# Designing a nanobody against an Aquimarina acyl carrier protein

Target, acyl carrier protein from Aquimarina: MENLLDEIAEIIAPIAECDIADVTPDVNLPNTLGVDSLRGLEIMVMIERKFKVKLSEERLQEMTTPKRIANMITEQL

Starting nanobody, numbered sequentially along the chain: QVQLQESGGGLVQPGGSLRLSCAASGSTSSIQNMGWYRQPPGKQREWVATIINGKIKEYADSVKGRFAISRDNAKNTVYLQMNDLKPEDTAVYYCNADTKSRESWGQGTQVTVSS

Co-folded model of the target and the binder:
């Protein structure tokens, strides 16, 4: 069984075009990994599908680190 | 603004145990995650454990089964119980709290595992 942060990193790494080892729980997605708004939306869609949650496009600005994405997922559990 | 104060570090023999504490003060109702990071000598800071939304506990592979994170919401305090300590666990341990808009870090507490 995979932990939540590992599963989030598996989604982020290919979309951000980076090594999965660089997707640490606190890494800043826009500033460090260069995730723009388009790729941020792609990540959001993949998260919604994987975890069967609904994330508002308004909350895209909150998705700055994998830990914050994990928190958004767990709010709906 | 969240302030974090760590305690509980020290010198311990291999196989021993320590419990770290991190007391949060200030705007504590805004905290979404709390956790622990560590910086071994000469290395970059690395993630250890996080408690997400006060409920979900996640651990780095290197500490699974040996470390346990917990939170006492009444005291706004997060704990890291470290068992079966190894020399490679030697590091400065930092408490971290994450809100919607910012992270807060503690000052660090030294843990040294040596015979």
């Amino acid at each position: 069984m995979e932990n939540l942060l590992d599963e989030i990193a598996e989604i982020i790494a290919p979309i951000a075009e980076c090594d999965i080892a660089d997707v640490t729980p606190d890494v800043n997605l826009p500033n460090t990994l260069g995730v723009d708004s388009l790729r941020g939306l792609e990540i959001m869609v993949m998260i919604e599908r994987k975890f069967k949650v609904k994330l508002s496009e308004e909350r895209l600005q909150e998705m700055t680190t994998p830990k914050r994405i994990a928190n958004m997922i767990t709010e709906q559990l | 603004q969240v302030q974090l104060q760590e305690s509980g570090g020290g010198l311990v023999q291999p196989g021993g145990s320590l419990r770290l504490s991190c007391a949060a003060s200030g705007s504590t109702s805004s905290i979404q995650n709390m956790g622990w990071y560590r910086q071994p000598p000469g290395k970059q800071r690395e993630w250890v454990a996080t408690i997400i939304n006060g409920k979900i506990k996640e651990y780095a592979d290197s500490v699974k089964g040996r470390f346990a994170i917990s939170r006492d919401n009444a005291k706004n305090t997060v704990y890291l119980q470290m068992n079966d300590l190894k020399p490679e666990d030697t590091a400065v341990y930092y408490c971290n709290a994450d809100t919607k808009s910012r992270e807060s870090w503690g000052q660090g507490t030294q843990v040294t595992v040596s015979s």

Every structure here, and every gain, loss or tie, is computed rather than measured.

## p.Asn53Lys and p.Asp98Tyr

What happens with lysine at binder position 53 in CDR2 and tyrosine at 98 in CDR3?

Result: The variant is expected to be a weaker binder than the start, which remains the incumbent. Asn53 only grazes the target, but Asp98 forms a salt bridge with target Arg68. Losing that charge may be the cost, though the swaps come together and yield no reliable pose.

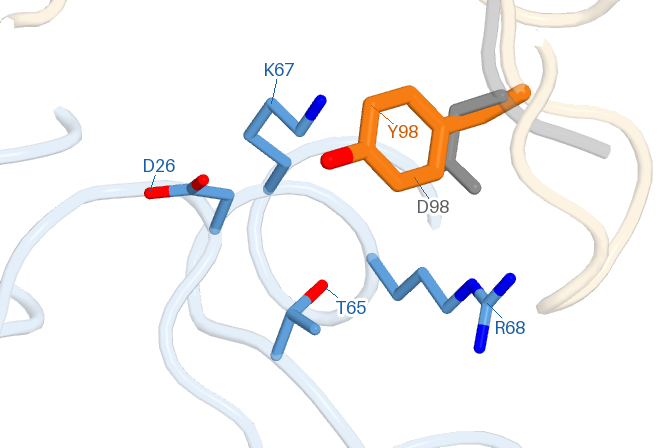
The p.Asp98Tyr swap is overlaid on the earlier pose, old side chain gray and new orange, with target Asp26, Thr65, Lys67 and Arg68 blue. In every panel, a dashed line is a polar contact in that particular model; the text counts only contacts that most of the models share.

## p.Glu58Tyr

How does tyrosine fare at position 58 in CDR2?

Result: A weaker binder is expected. Glu58 lies against target Asn3, Leu4 and Leu5 and hydrogen-bonds to the Leu4 backbone. The variant cannot be placed confidently; perhaps a bulky ring fits this stretch poorly.

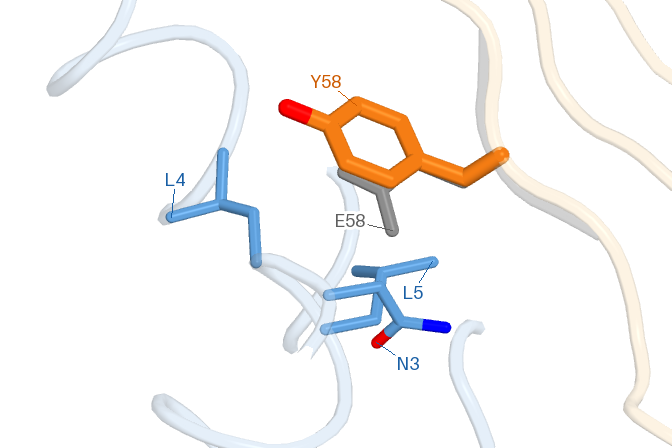
The p.Glu58Tyr swap is overlaid on the earlier pose beside target Asn3, Leu4 and Leu5.

## p.Ile52Phe

What does phenylalanine do at position 52 in CDR2?

Result: This variant is expected to be a far stronger binder and becomes the incumbent. Isoleucine rests on target Ala70, Asn71 and Thr74, whereas phenylalanine covers Lys67, Ala70 and Thr74. The broader ring plausibly suits the nonpolar parts of this helix. Elsewhere, binder Gln32, Asn33 and Tyr37 gain hydrogen bonds to target Glu75, Asn71 and Asp26, respectively.

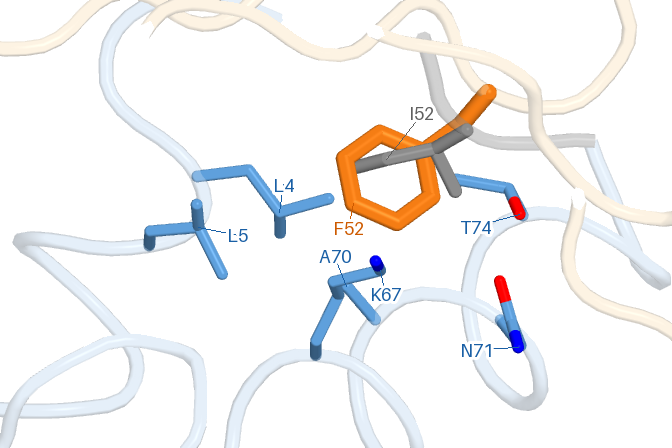
The p.Ile52Phe swap appears with target Lys67, Ala70, Asn71 and Thr74.

## p.Asn33Tyr and p.Asp98Pro

What if CDR1 takes a tyrosine and CDR3 a proline?

Result: The expectation is a much weaker binder. In the incumbent, Asn33 and Asp98 both hydrogen-bond to target Asn71, and Asp98 pairs with target Arg68. Either swap could disrupt this polar network, but no dependable pose shows how.

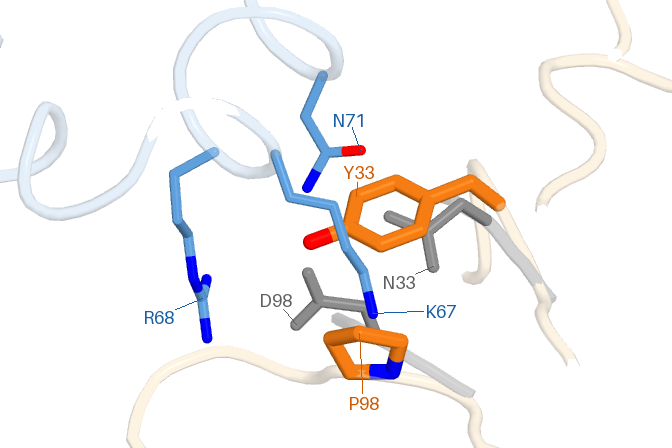
The p.Asn33Tyr and p.Asp98Pro swaps are overlaid on the earlier pose near target Lys67, Arg68 and Asn71.

## p.Asn33Asp and p.Phe52Ile

How does aspartate at 33 combine with a return to isoleucine at 52?

Result: The pair is expected to give a far weaker binder. It removes the ring from the target helix and replaces the amide bonded to target Asn71 with a charged group. The pose is uncertain. Undoing the earlier gain probably contributes, while the aspartate's share is unknown.

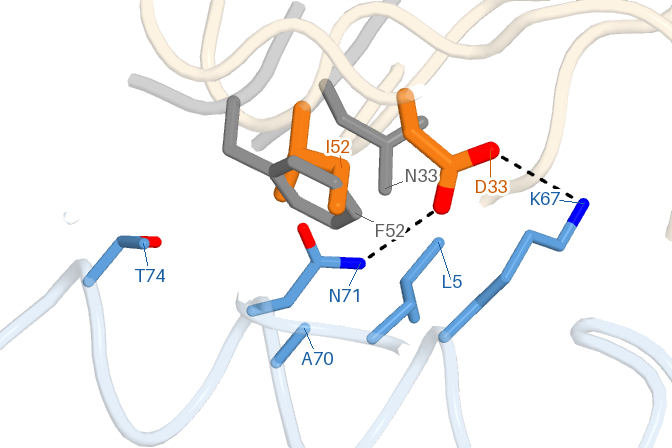
The p.Phe52Ile and p.Asn33Asp swaps appear with target Lys67, Ala70, Asn71 and Thr74.

## p.Asn33Ser and p.Lys100Arg

What about serine at 33, with arginine at 100 in CDR3?

Result: A much stronger binder is expected, and both swaps are carried forward. Ser33 keeps the hydrogen bond to target Asn71. Arg100 retains lysine's backbone bond to target Arg68, adds a salt bridge with Glu62, and lies against Arg59 despite their like charges. Binder Asp98 also gains a salt bridge with target Lys67, and Asn53 settles against target Thr74. Arginine's added contacts offer an explanation, but neither swap is tested alone.

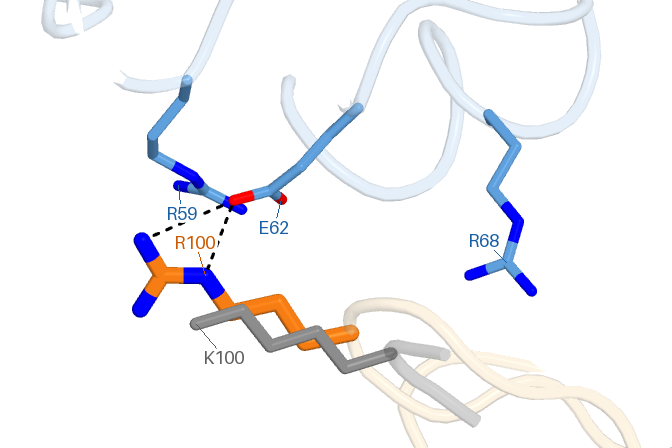
The p.Lys100Arg swap appears with target Arg59, Glu62 and Arg68.

## p.Arg100Asp and p.Arg102Glu

What follows from reversing two charges in CDR3?

Result: This design is expected to be a weaker binder. Both positions keep their backbone bonds to target Arg68, but Asp100 gives up the bridge to target Glu62 and sits near the similarly negative Glu75. Binder Asp98 also loses its bridge to target Arg68. Poorer charge matching is a likely cause.

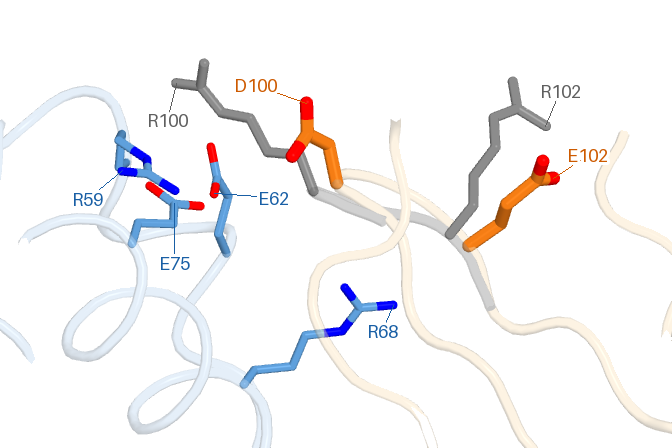
The p.Arg100Asp and p.Arg102Glu swaps appear with target Arg59, Glu62, Arg68 and Glu75.

## p.Phe52Asn

How does a polar amide compare with the ring at 52?

Result: Asparagine is expected to make a far weaker binder. The incumbent's Phe52 spans target Lys67, Ala70, Asn71 and Thr74. No trustworthy pose emerges for the variant, but a small polar group presumably cannot cover that surface.

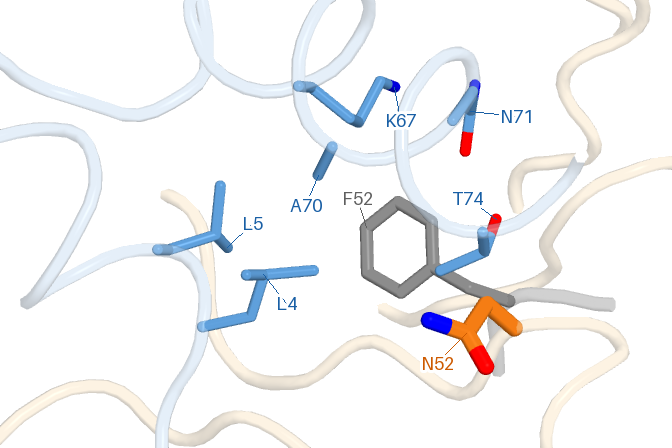
The p.Phe52Asn swap appears with target Lys67, Ala70, Asn71 and Thr74.

## p.Phe52Ile and p.Arg100Asn

What if isoleucine at 52 comes with asparagine at 100?

Result: Together they are expected to produce a much weaker binder. Ile52 no longer reaches target Lys67. Asn100 leaves target Arg59 and Glu62 to lie against Arg68 and hydrogen-bond to Asn71. Binder Gln32, Asp98 and Thr99 lose hydrogen bonds, and a new bridge from Glu103 to target Lys67 apparently cannot compensate.

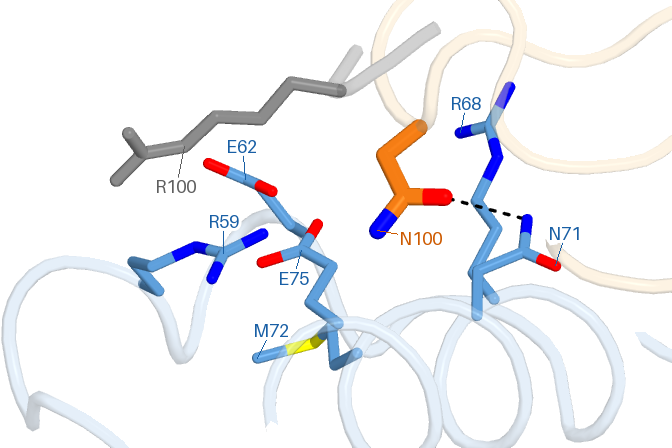
The p.Arg100Asn swap appears with target Arg59, Glu62, Arg68 and Asn71.

## p.Glu103Asp

What does shortening the acid at 103 in CDR3 do?

Result: The variant is expected to be a weaker binder. Either acid only brushes target Arg68, so direct contacts do not explain the change. The cost may be indirect: binder Asp98 no longer nestles against that arginine, and binder Arg102 loses its backbone bond to it.

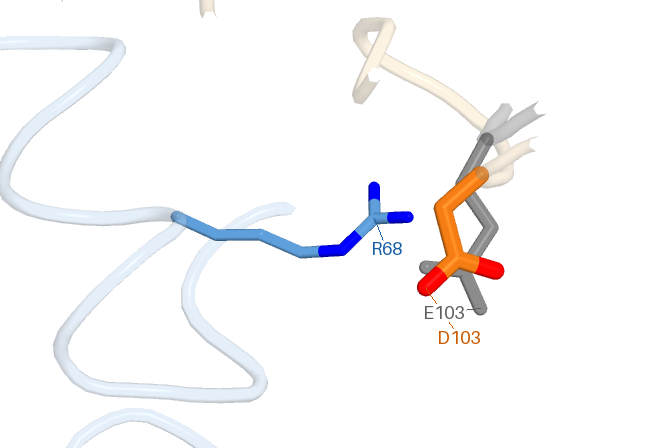
The p.Glu103Asp swap appears with target Arg68.

## p.Phe52Ala

How does alanine fare at 52?

Result: A far weaker binder is expected. A methyl group replaces the ring that stretches from target Lys67 to Thr74, and the pose becomes uncertain. Alongside isoleucine and asparagine, this suggests that the position needs breadth as well as hydrophobicity.

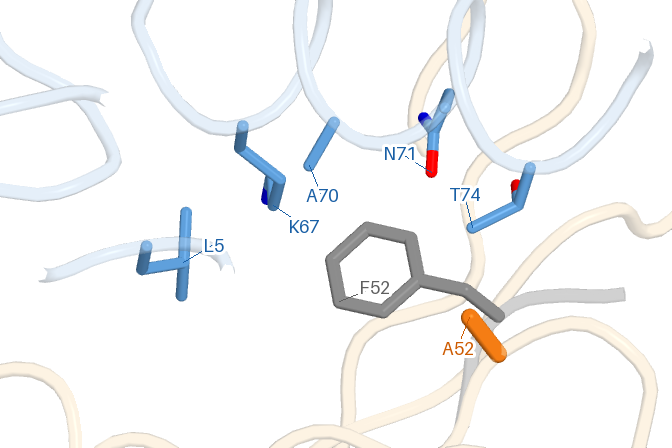
The p.Phe52Ala swap appears with target Lys67, Ala70, Asn71 and Thr74.

## p.Thr50Tyr

What happens with another aromatic residue in CDR2, at 50?

Result: This swap is expected to give a much weaker binder. Threonine and tyrosine both rest against target Lys67, but that lysine's salt bridge shifts from binder Asp98 to Glu103. Binder Asp98 and Arg102 also lose contacts with target Arg68. The larger side chain may unsettle CDR3.

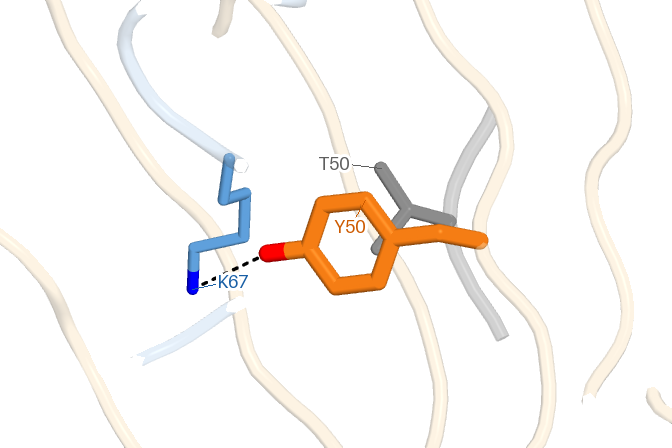
The p.Thr50Tyr swap appears with target Lys67.

## p.Asn96Ser

What does serine do at 96 in CDR3?

Result: Predicted binding is about the same, and the incumbent stays. Asn96 hydrogen-bonds to target Lys67, which serine hardly reaches. Binder Asp98 loses its bridge to target Arg68, while Glu103 gains one to target Lys67, possibly offsetting the losses.

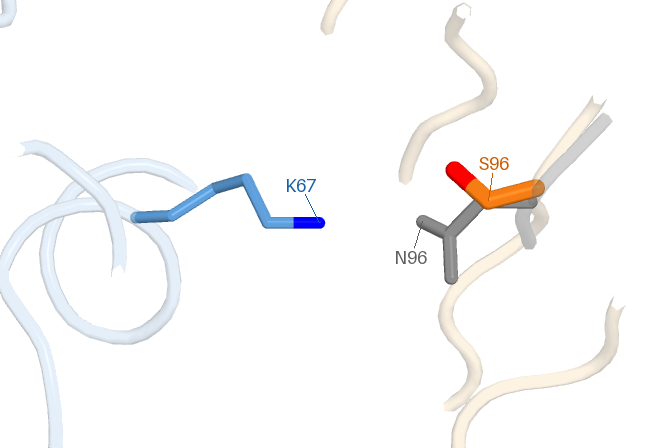
The p.Asn96Ser swap appears with target Lys67.

## p.Asp98Thr

How does threonine compare with aspartate at 98?

Result: A far weaker binder is expected. Asp98 bridges to both target Lys67 and Arg68 and hydrogen-bonds to Asn71. Neutral threonine cannot form salt bridges, so this single swap points to the carboxylate's importance, although the variant has no reliable pose.

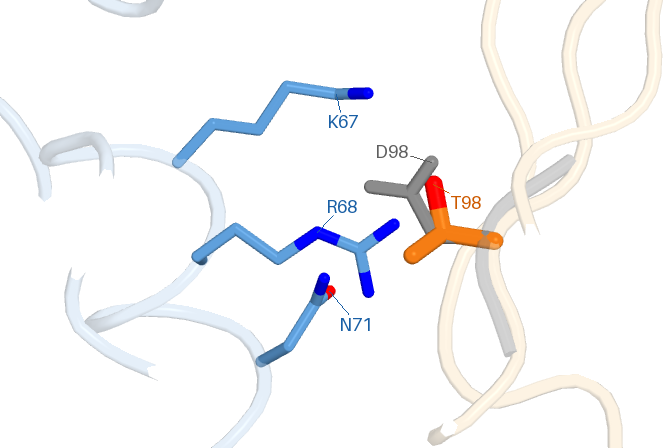
The p.Asp98Thr swap is overlaid on the earlier pose near target Lys67, Arg68 and Asn71.

## p.Glu58Gln and p.Glu103Ser

What if the acids at 58 and 103 both become neutral and polar?

Result: The variant is expected to be a stronger binder and takes over as incumbent. Glu58 hydrogen-bonds only to the backbone of target Leu4, while Gln58 also bonds to those of Met1, Glu2 and Leu5, plausibly because an amide both donates and accepts. Ser103 gains a hydrogen bond to target Arg68, and binder Ile56 now meets target Met1. The credit cannot be divided between the swaps.

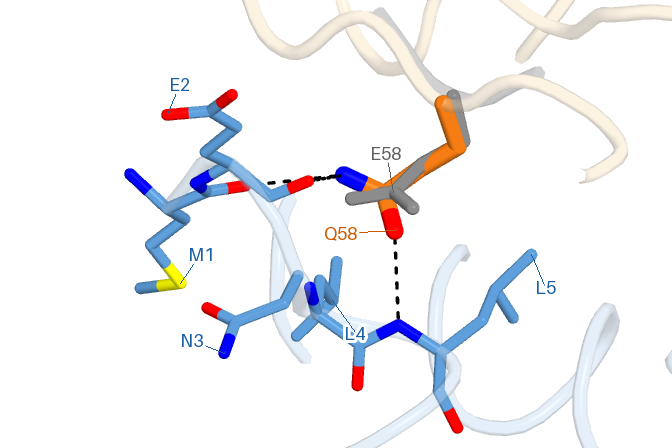
The p.Glu58Gln swap appears with target Met1 through Leu5.

## p.Lys57Gly and p.Gln58Leu

What comes of glycine at 57 and leucine at 58 in CDR2?

Result: The expectation is a weaker binder, so the incumbent stands. Lys57 only skims target Glu2, and glycine makes no lasting contact. Leu58 still touches target Leu4 and Leu5 but loses glutamine's hydrogen bonds. That loss probably matters, though glycine's flexibility could contribute.

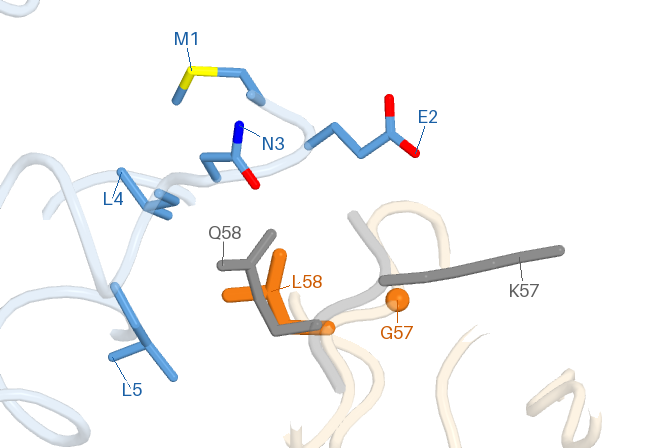
The p.Gln58Leu and p.Lys57Gly swaps appear with target Met1 through Leu5.

## What does this target want from a binder?

The best design carries p.Asn33Ser, p.Ile52Phe, p.Glu58Gln, p.Lys100Arg and p.Glu103Ser. It is expected to be a far stronger binder than the start, and its interface is predicted with confidence.

Final sequence: QVQLQESGGGLVQPGGSLRLSCAASGSTSSIQSMGWYRQPPGKQREWVATIFNGKIKQYADSVKGRFAISRDNAKNTVYLQMNDLKPEDTAVYYCNADTRSRSSWGQGTQVTVSS

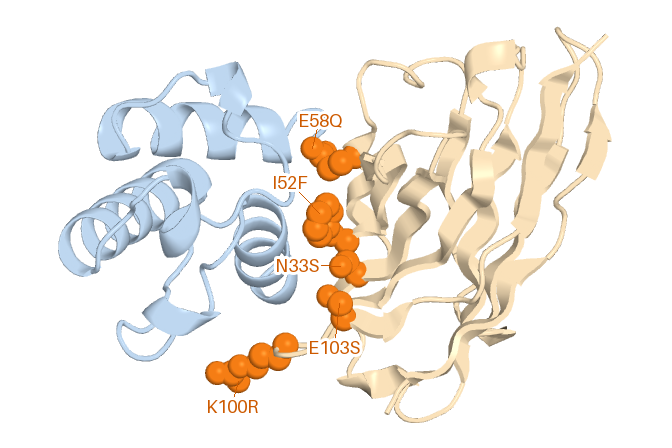
The final complex shows the target in pale blue and the binder in pale orange, with changed side chains as orange spheres.

The predictions most clearly favor phenylalanine at binder position 52, across the target helix from Lys67 to Thr74, and aspartate at 98, paired with target Lys67 and Arg68. On the evidence of paired swaps, they also favor arginine at 100 for target Glu62, glutamine at 58 for the target's N-terminal backbone, and small polar serines at 33 and 103 for target Asn71 and Arg68. In the binder's framework, Tyr37 meets target Asp26 and Trp47 meets target Leu5 and Pro25, though neither position is varied.

The predictions disfavor smaller side chains at 52, loss of the charge at 98, tyrosine at 50 or 58, and aspartate at 103. Less certainly, since they come with other swaps, leucine at 58 and aspartate or asparagine at 100 are also worth avoiding.